Minibinder design against a DUF2490 domain-containing protein from Ignavibacteriota

Target sequence: MKRTFLIISLSFSLFQINLLAQSRYDKSLYGGIFYLSDYIASEEFDTYKKNNDNLTQVDHLFRKAIDFYDGDISEALLALTFSFLPFNHIKVKFLFGSQFRIPLPSPPQKIFEKRLDNLPSKLFFDSPQSSFGDKDKLSHFFGNAFLRYNFGFFNLSKFMGIFVENVEEGLFIEGGYSFRDIIANHLGELFAESLKTNKDIQPSDILKIYNLLFIRIKL

Starting binder: EELDEEGRFLLRAVLFFVFFFAAAAGGGDAARDRARDLARRYGFDDDEFESLWSAASSSSSSSSISDEDLDELFRFAESVAGFFLKRQERR

The predicted pose of the binder on its target:
Amino acid sequence: MKRTFLIISLSFSLFQINLLAQSRYDKSLYGGIFYLSDYIASEEFDTYKKNNDNLTQVDHLFRKAIDFYDGDISEALLALTFSFLPFNHIKVKFLFGSQFRIPLPSPPQKIFEKRLDNLPSKLFFDSPQSSFGDKDKLSHFFGNAFLRYNFGFFNLSKFMGIFVENVEEGLFIEGGYSFRDIIANHLGELFAESLKTNKDIQPSDILKIYNLLFIRIKL
Amino acid sequence: EELDEEGRFLLRAVLFFVFFFAAAAGGGDAARDRARDLARRYGFDDDEFESLWSAASSSSSSSSISDEDLDELFRFAESVAGFFLKRQERR
């Protein structure tokens, strides 16, 4: 009698928690960011990370986003772009002290910090050894995939090149813009083009190409 | 039709970088006028826009962006606006 009452009470409590979790996540961009951020910060994902390499983790998170948006690739790419951000704002500094702070969509600070800890970090053969590693490269990858998927005429890589040529040391975006960021951008574009012809392609199929770009061929 | 909060956020972020790139890459008075028209259309405060453009312009080097590349950049901004309007109509 006492054991049966406790089991019924616990089952009701778990049911209520699941209902509240579902009602929290609509299919908007913000709903997807909160869903993915909560998942990346979850104990379920902690366990997944322990049993899977970093590129497999990226593929898993891509499938979670696709499933959340009922197969809508464009929405999944957009939500992933923001959910992989390792920071919640961007500072833009100008030479003579002017600066702009651009807030980014982010979960509550506690979830943001746990998400940051759990972001896949060792993506490439030359990923930094620090715990941060290449955590910032996934937003480059998925962001450029989103742009190419939806705006195929626009060449972001061209404009980043024009920007670098035309901007002196007087302008800094916090975190900089590196050659490895350019490669991540191009891989994202390739992923989007591949998705247009093969819906089963995974981020790891494209991200693996990175190492091939650095193969030295003796002539 | 007006963009919802999510669409306004995303479009304003894109417009910030479009205006920044145009000004920092040496965009001239014609580009500034075109950017100002977009800024007003999509809810940038006039003082905010002029401050951003002036700060970005003062950071530019000796080169100027071509008229063709400027047109592509502004067409991209317009396409993003259209994309988010269509997206919210489907919801």

The structures here are computed rather than measured, so every effect on binding is a prediction.

1. We begin with F16Y/A24V/I65V/L73I. Binder Phe16 lies against target Phe100 and Ile102, Ala24 grazes Asn166 and Val167, Ile65 meets Ile162, and Leu73 meets Phe154 and Phe159. Predicted binding is essentially unchanged, and the start remains our working design. Val24 settles against target Phe163, Asn166 and Val167, while Tyr16 disengages, so gain and loss may cancel.

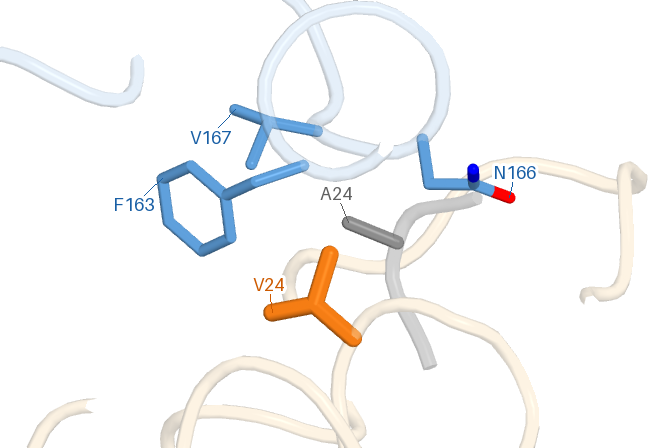
A24V beside target Phe163, Asn166 and Val167, with the old side chain gray, the new one orange and target residues blue. Dashes in these pictures mark polar contacts in a single prediction; the description keeps to bonds found in a majority of the models.

2. Next comes E5P/S63A/S64D. Binder Glu5, in helix 1, has no regular partner, and both loop serines brush target Asn166. This variant outperforms in silico and becomes the working design. The new residues add no contacts, though binder Phe17 now reaches target Phe159 and Met160. Proline near a helix start may steady the fold, but the cause is unclear.

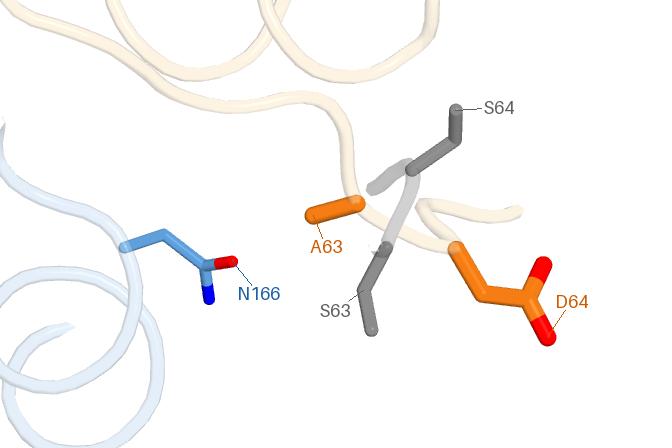
S63A/S64D near target Asn166.

3. V80I/F83L/F84R/R91Y alters the binder's far end. Val80 touches target Phe151; Phe83 touches Phe146, Asn150 and Phe151; Phe84 touches Leu78; and Arg91 bonds to Glu75 and the Lys27 backbone. Predicted binding is much weaker, so we discard these mutations. Leu83 retains only target Phe146, Arg84 finds no partner, and Tyr91 cannot form the salt bridge. Lost aromatic surface and lost charge pairing may both contribute.

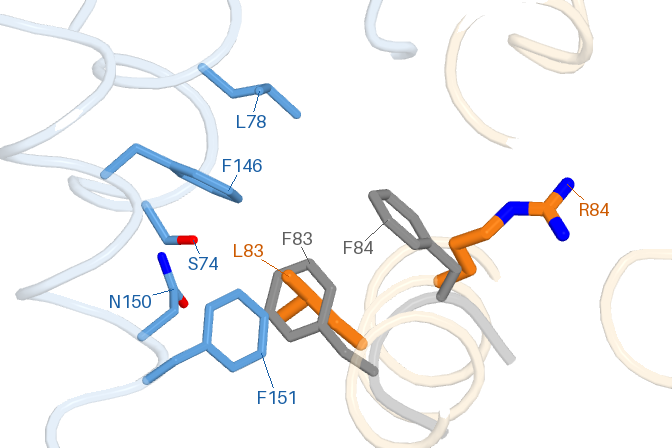
F83L/F84R with target Leu78, Phe146, Asn150 and Phe151.

4. Now consider F16W/S59A/S79G/F83W. Binder Phe16 currently rests on target Phe163, Ser59 makes a backbone hydrogen bond with Glu168, Ser79 meets Phe151 and Phe153, and Phe83 sits as before. Predicted binding is stronger, and all four mutations enter the working design. Trp83 lies against target Ser74, Glu75, Leu78 and Phe146 and hydrogen-bonds with Ser74 and Asn150. Its large ring with a polar NH plausibly suits this partly polar site, although the step does not isolate it.

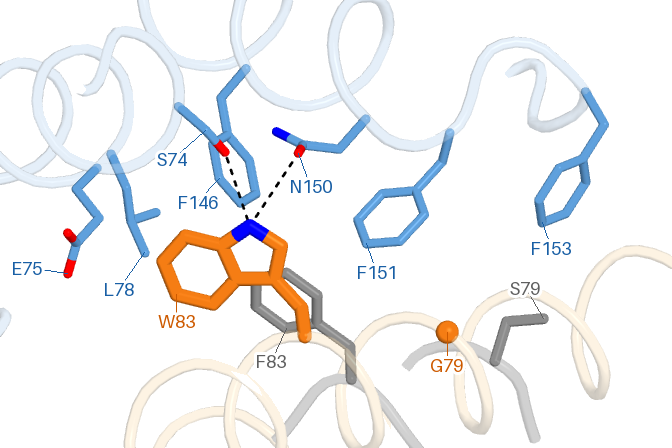
F83W/S79G with target Ser74, Glu75, Leu78, Phe146, Asn150 and Phe151.

5. In E6S/L10K/S51T/S58G, binder Glu6 starts out hydrogen-bonded to the backbone of target Leu29 and Tyr30, and Leu10 nestles against Leu29 and Phe82. In helix 3, Ser51 is free and Ser58 skims target Glu168. The variant underperforms badly in silico and is dropped. Ser6 and Lys10 both detach, and the binder repositions. Serine is probably too short for those bonds, and lysine ill suited to a greasy patch.

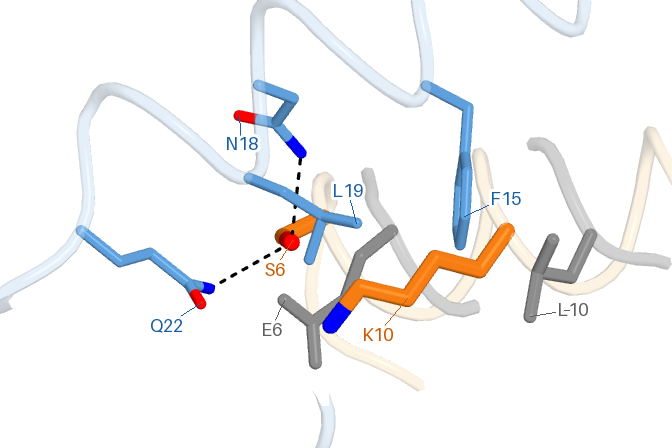
E6S/L10K, with the earlier binder superimposed on the new model and target Phe15, Asn18, Leu19 and Gln22 drawn.

6. The next step is F9W/L52R/A55V/F76I. Binder Phe9 touches target Pro105, Leu52 and Ala55 are unengaged, and Phe76 sits among Leu147, Phe151, Phe153 and Phe154. Predicted binding weakens sharply, and we keep the working design. Trp9 adds target Tyr30 and Arg52 reaches Phe100, but Ile76 loses Phe153 and the binder sits differently. A branched side chain may fit this aromatic cluster poorly.

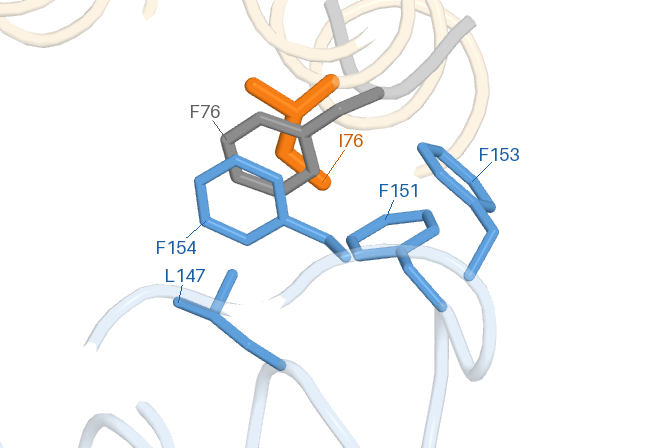
F76I among target Leu147, Phe151, Phe153 and Phe154.

7. With P5I/F17E/W83T we change the unengaged binder Pro5, then Phe17, which covers target Leu156, Phe159, Met160 and Phe163, and Trp83 at its Ser74 and Asn150 site. Predicted binding is far weaker, and the set is rejected. No reliable arrangement of the complex emerges. Placing a charge against hydrophobic residues and removing the tryptophan ring could each be costly.

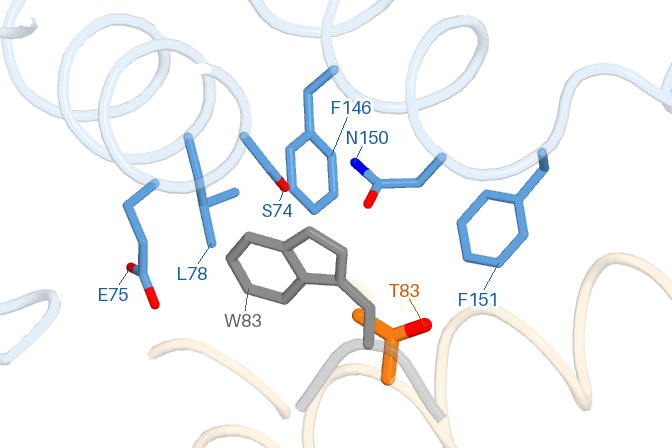
W83T with target Ser74, Glu75, Leu78, Phe146 and Asn150.

8. P5E/W16F/W83F restores three starting residues, replacing the free Pro5, Trp16 on target Phe163, and the hydrogen-bonding Trp83. It underperforms in silico, so the proline and tryptophans stay. Phe16 only grazes target Phe163, while Phe83 touches Ser74 and Phe146 without hydrogen bonds. That fits a role for the indole NH, though the other reversions may share responsibility.

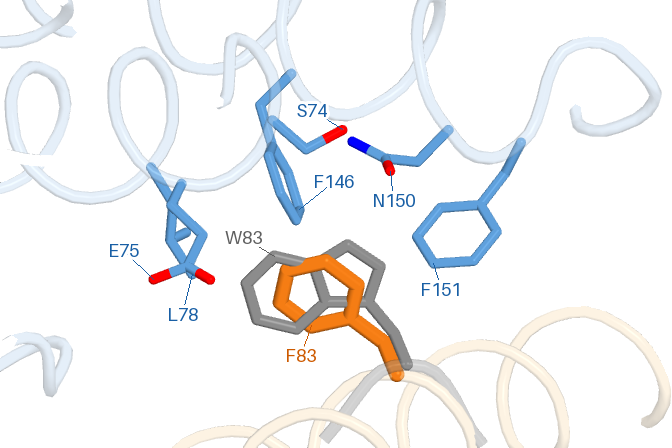
W83F with target Ser74, Leu78, Phe146 and Asn150.

9. P5Y/R12Y/F20R/F21K lies entirely in helix 1. Binder Pro5 and Arg12 have no lasting partners; Phe20 contacts target Phe163, Asn166 and Val167, and Phe21 contacts Phe159, Ile162 and Phe163. The variant underperforms by a wide margin in silico and is set aside. The model cannot place the binder with confidence, probably because charged side chains now face a largely hydrophobic helix.

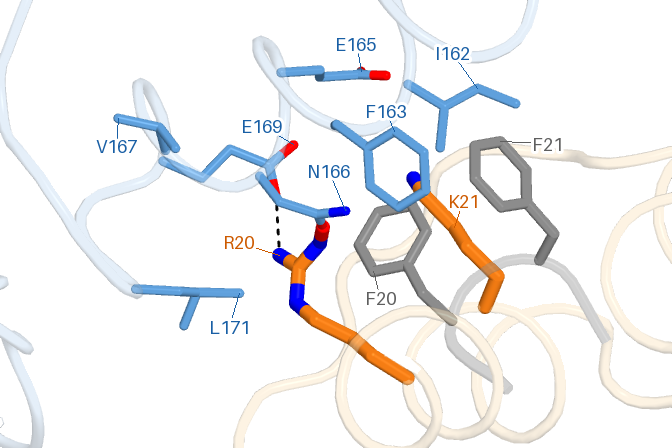
F20R/F21K near target Ile162, Phe163, Asn166 and Val167.

10. We turn to P5F/W16L/A59W, replacing the free binder Pro5, Trp16 on target Phe163, and Ala59, backbone-bonded to Glu168. The variant performs comparably in silico, and the working design stands. Leu16 lets go of the target, while Trp59 keeps the backbone bond and gains target Leu171. Either these changes offset each other, or positions 5 and 16 matter little, which would point to Trp83 in step 8.

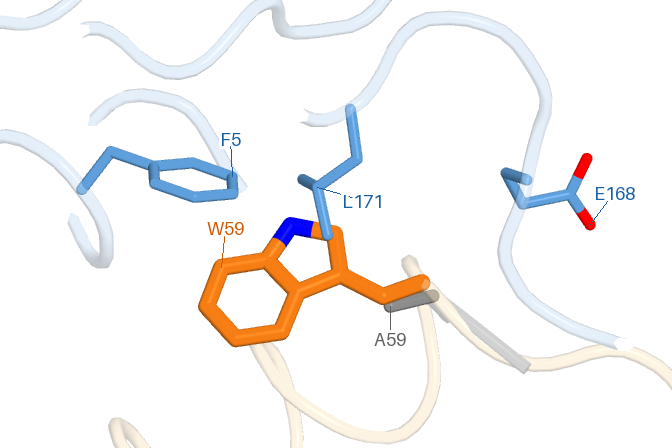
A59W with target Glu168 and Leu171.

11. E6T/L10F/F20A/V80A revisits binder Glu6 and Leu10 around target Leu29, Phe20 at Phe163, Asn166 and Val167, and Val80 at Phe151. Predicted binding is weaker, and nothing is retained. Phe10 gains target Pro105, but Thr6 makes no hydrogen bonds, Ala20 loses contact, and Ala80 scarcely reaches Phe151. The smaller side chains seem to give up more than the added ring supplies.

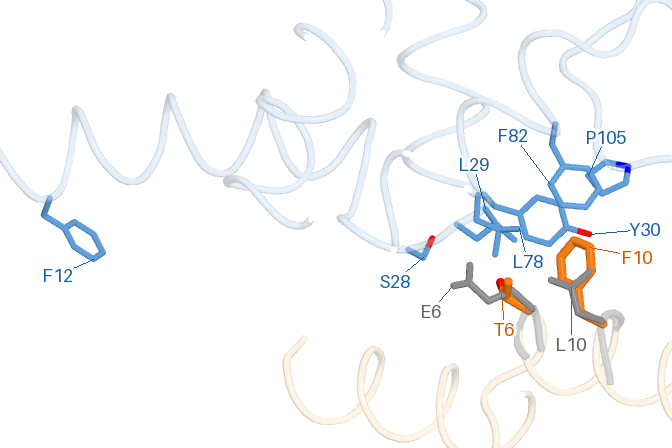
E6T/L10F with target Leu29, Tyr30, Phe82 and Pro105.

12. Then comes R12A/S60L/R75E/F76W. Binder Arg12 is free, Ser60 brushes target Asn166, Arg75 leans on Phe153, and Phe76 occupies its aromatic cluster. This combination underperforms in silico and is not kept. Glu75 still touches target Phe153, but Trp76 does not. Tryptophan may fit awkwardly here, and glutamate is generally a poorer partner than arginine for an aromatic face.

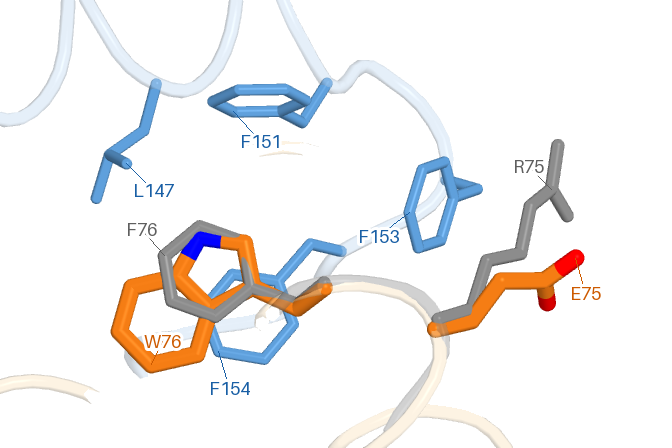
F76W/R75E with target Leu147, Phe151, Phe153 and Phe154.

13. In A63Q/D69Y/R91Y, binder Ala63 adjoins target Asn166, while Asp69 and Arg91 form salt bridges with target Lys158 and Glu75, respectively. Predicted binding is much weaker, leaving the working design in place. Gln63 stays by target Asn166, and Tyr69 spreads over Lys158, Phe159 and Ile162, but both bridges vanish and the binder shifts. The charge pairs may help hold its orientation.

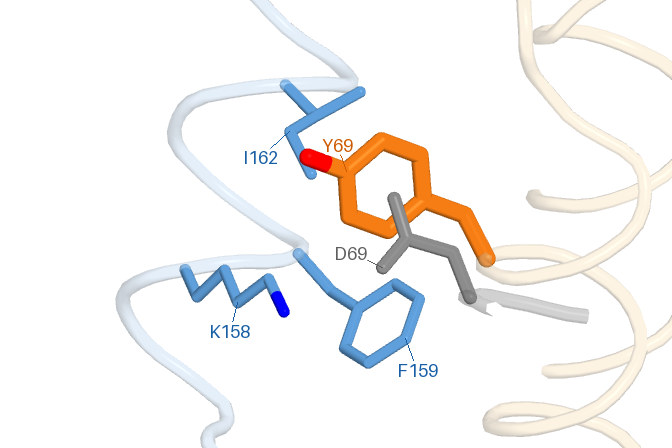
D69Y with target Lys158, Phe159 and Ile162.

14. S61G/F76M/F84I changes binder Ser61, hydrogen-bonded to the backbone of target Asn166, along with Phe76 in its cluster and Phe84, now against Leu29. The result is weaker predicted binding, so we pass it over. Gly61 keeps only the backbone-to-backbone bond, Met76 loses target Leu147 and Phe151, and Ile84 disengages. Flexible methionine apparently spans the cluster less well than a flat ring.

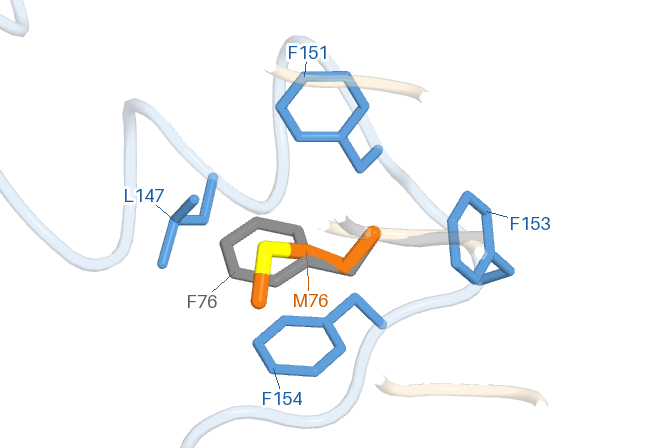
F76M among target Leu147, Phe151, Phe153 and Phe154.

15. F21V/S54L/F76I replaces binder Phe21 against target Phe159, Ile162 and Phe163, the unengaged Ser54, and Phe76 again. It underperforms heavily in silico and is discarded. Val21 only skims target Phe159 and Ile162, and Ile76 this time loses Leu147. Shrinking both aromatics probably leaves the two hydrophobic patches underfilled.

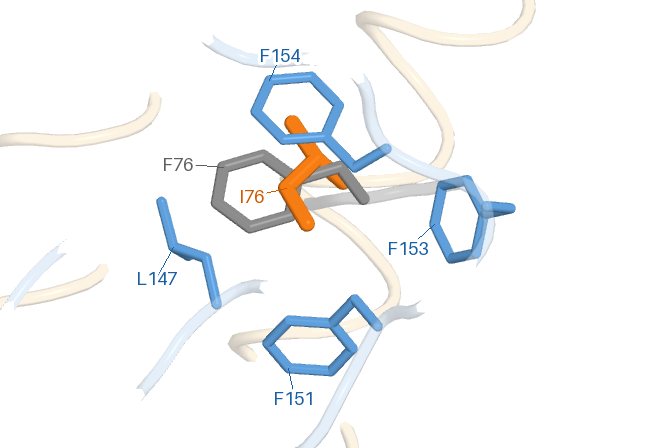
F76I beside target Leu147, Phe151, Phe153 and Phe154.

The best design overall comes from step 4. It carries E5P/F16W/S59A/S63A/S64D/S79G/F83W, its interface is modeled with confidence, and its predicted binding is far stronger than that of the start.

Final binder: EELDPEGRFLLRAVLWFVFFFAAAAGGGDAARDRARDLARRYGFDDDEFESLWSAASSASSSADISDEDLDELFRFAEGVAGWFLKRQERR

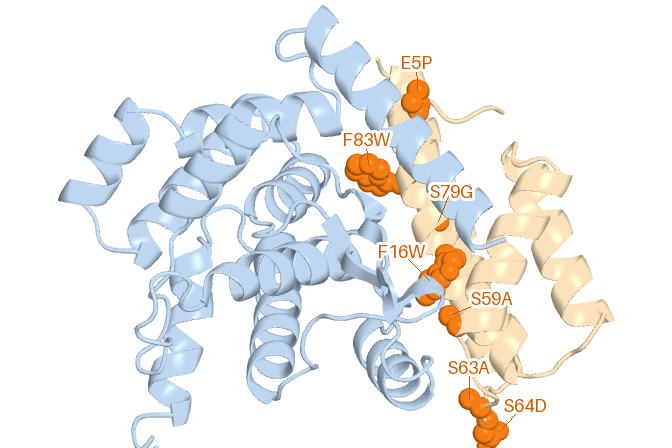
The final complex, with the target pale blue, the binder pale orange, and side chains that differ from the start as orange spheres.

So what does this target want? Mutations always came in groups, so preferences at individual positions are inferred. The predictions favor an aromatic core: binder Phe17, Phe20 and Phe21 against the target helix bearing Phe159 and Phe163, and binder Phe76 among target Leu147, Phe151, Phe153 and Phe154. Every variant replacing Phe76, whether with isoleucine, methionine or tryptophan, underperforms in silico. At binder position 83 they favor tryptophan, which combines hydrophobic bulk with hydrogen bonds to target Ser74 and Asn150.

Around that core, they favor binder Glu6 bonding to the backbone of target Leu29 and Tyr30, a hydrophobic residue at binder position 10, and binder Asp69 and Arg91 paired with target Lys158 and Glu75. Binder positions 5, 16 and 59 appear more forgiving. The predictions argue against putting charges on the hydrophobic face, shrinking the core aromatics, or trading salt bridges for bulk.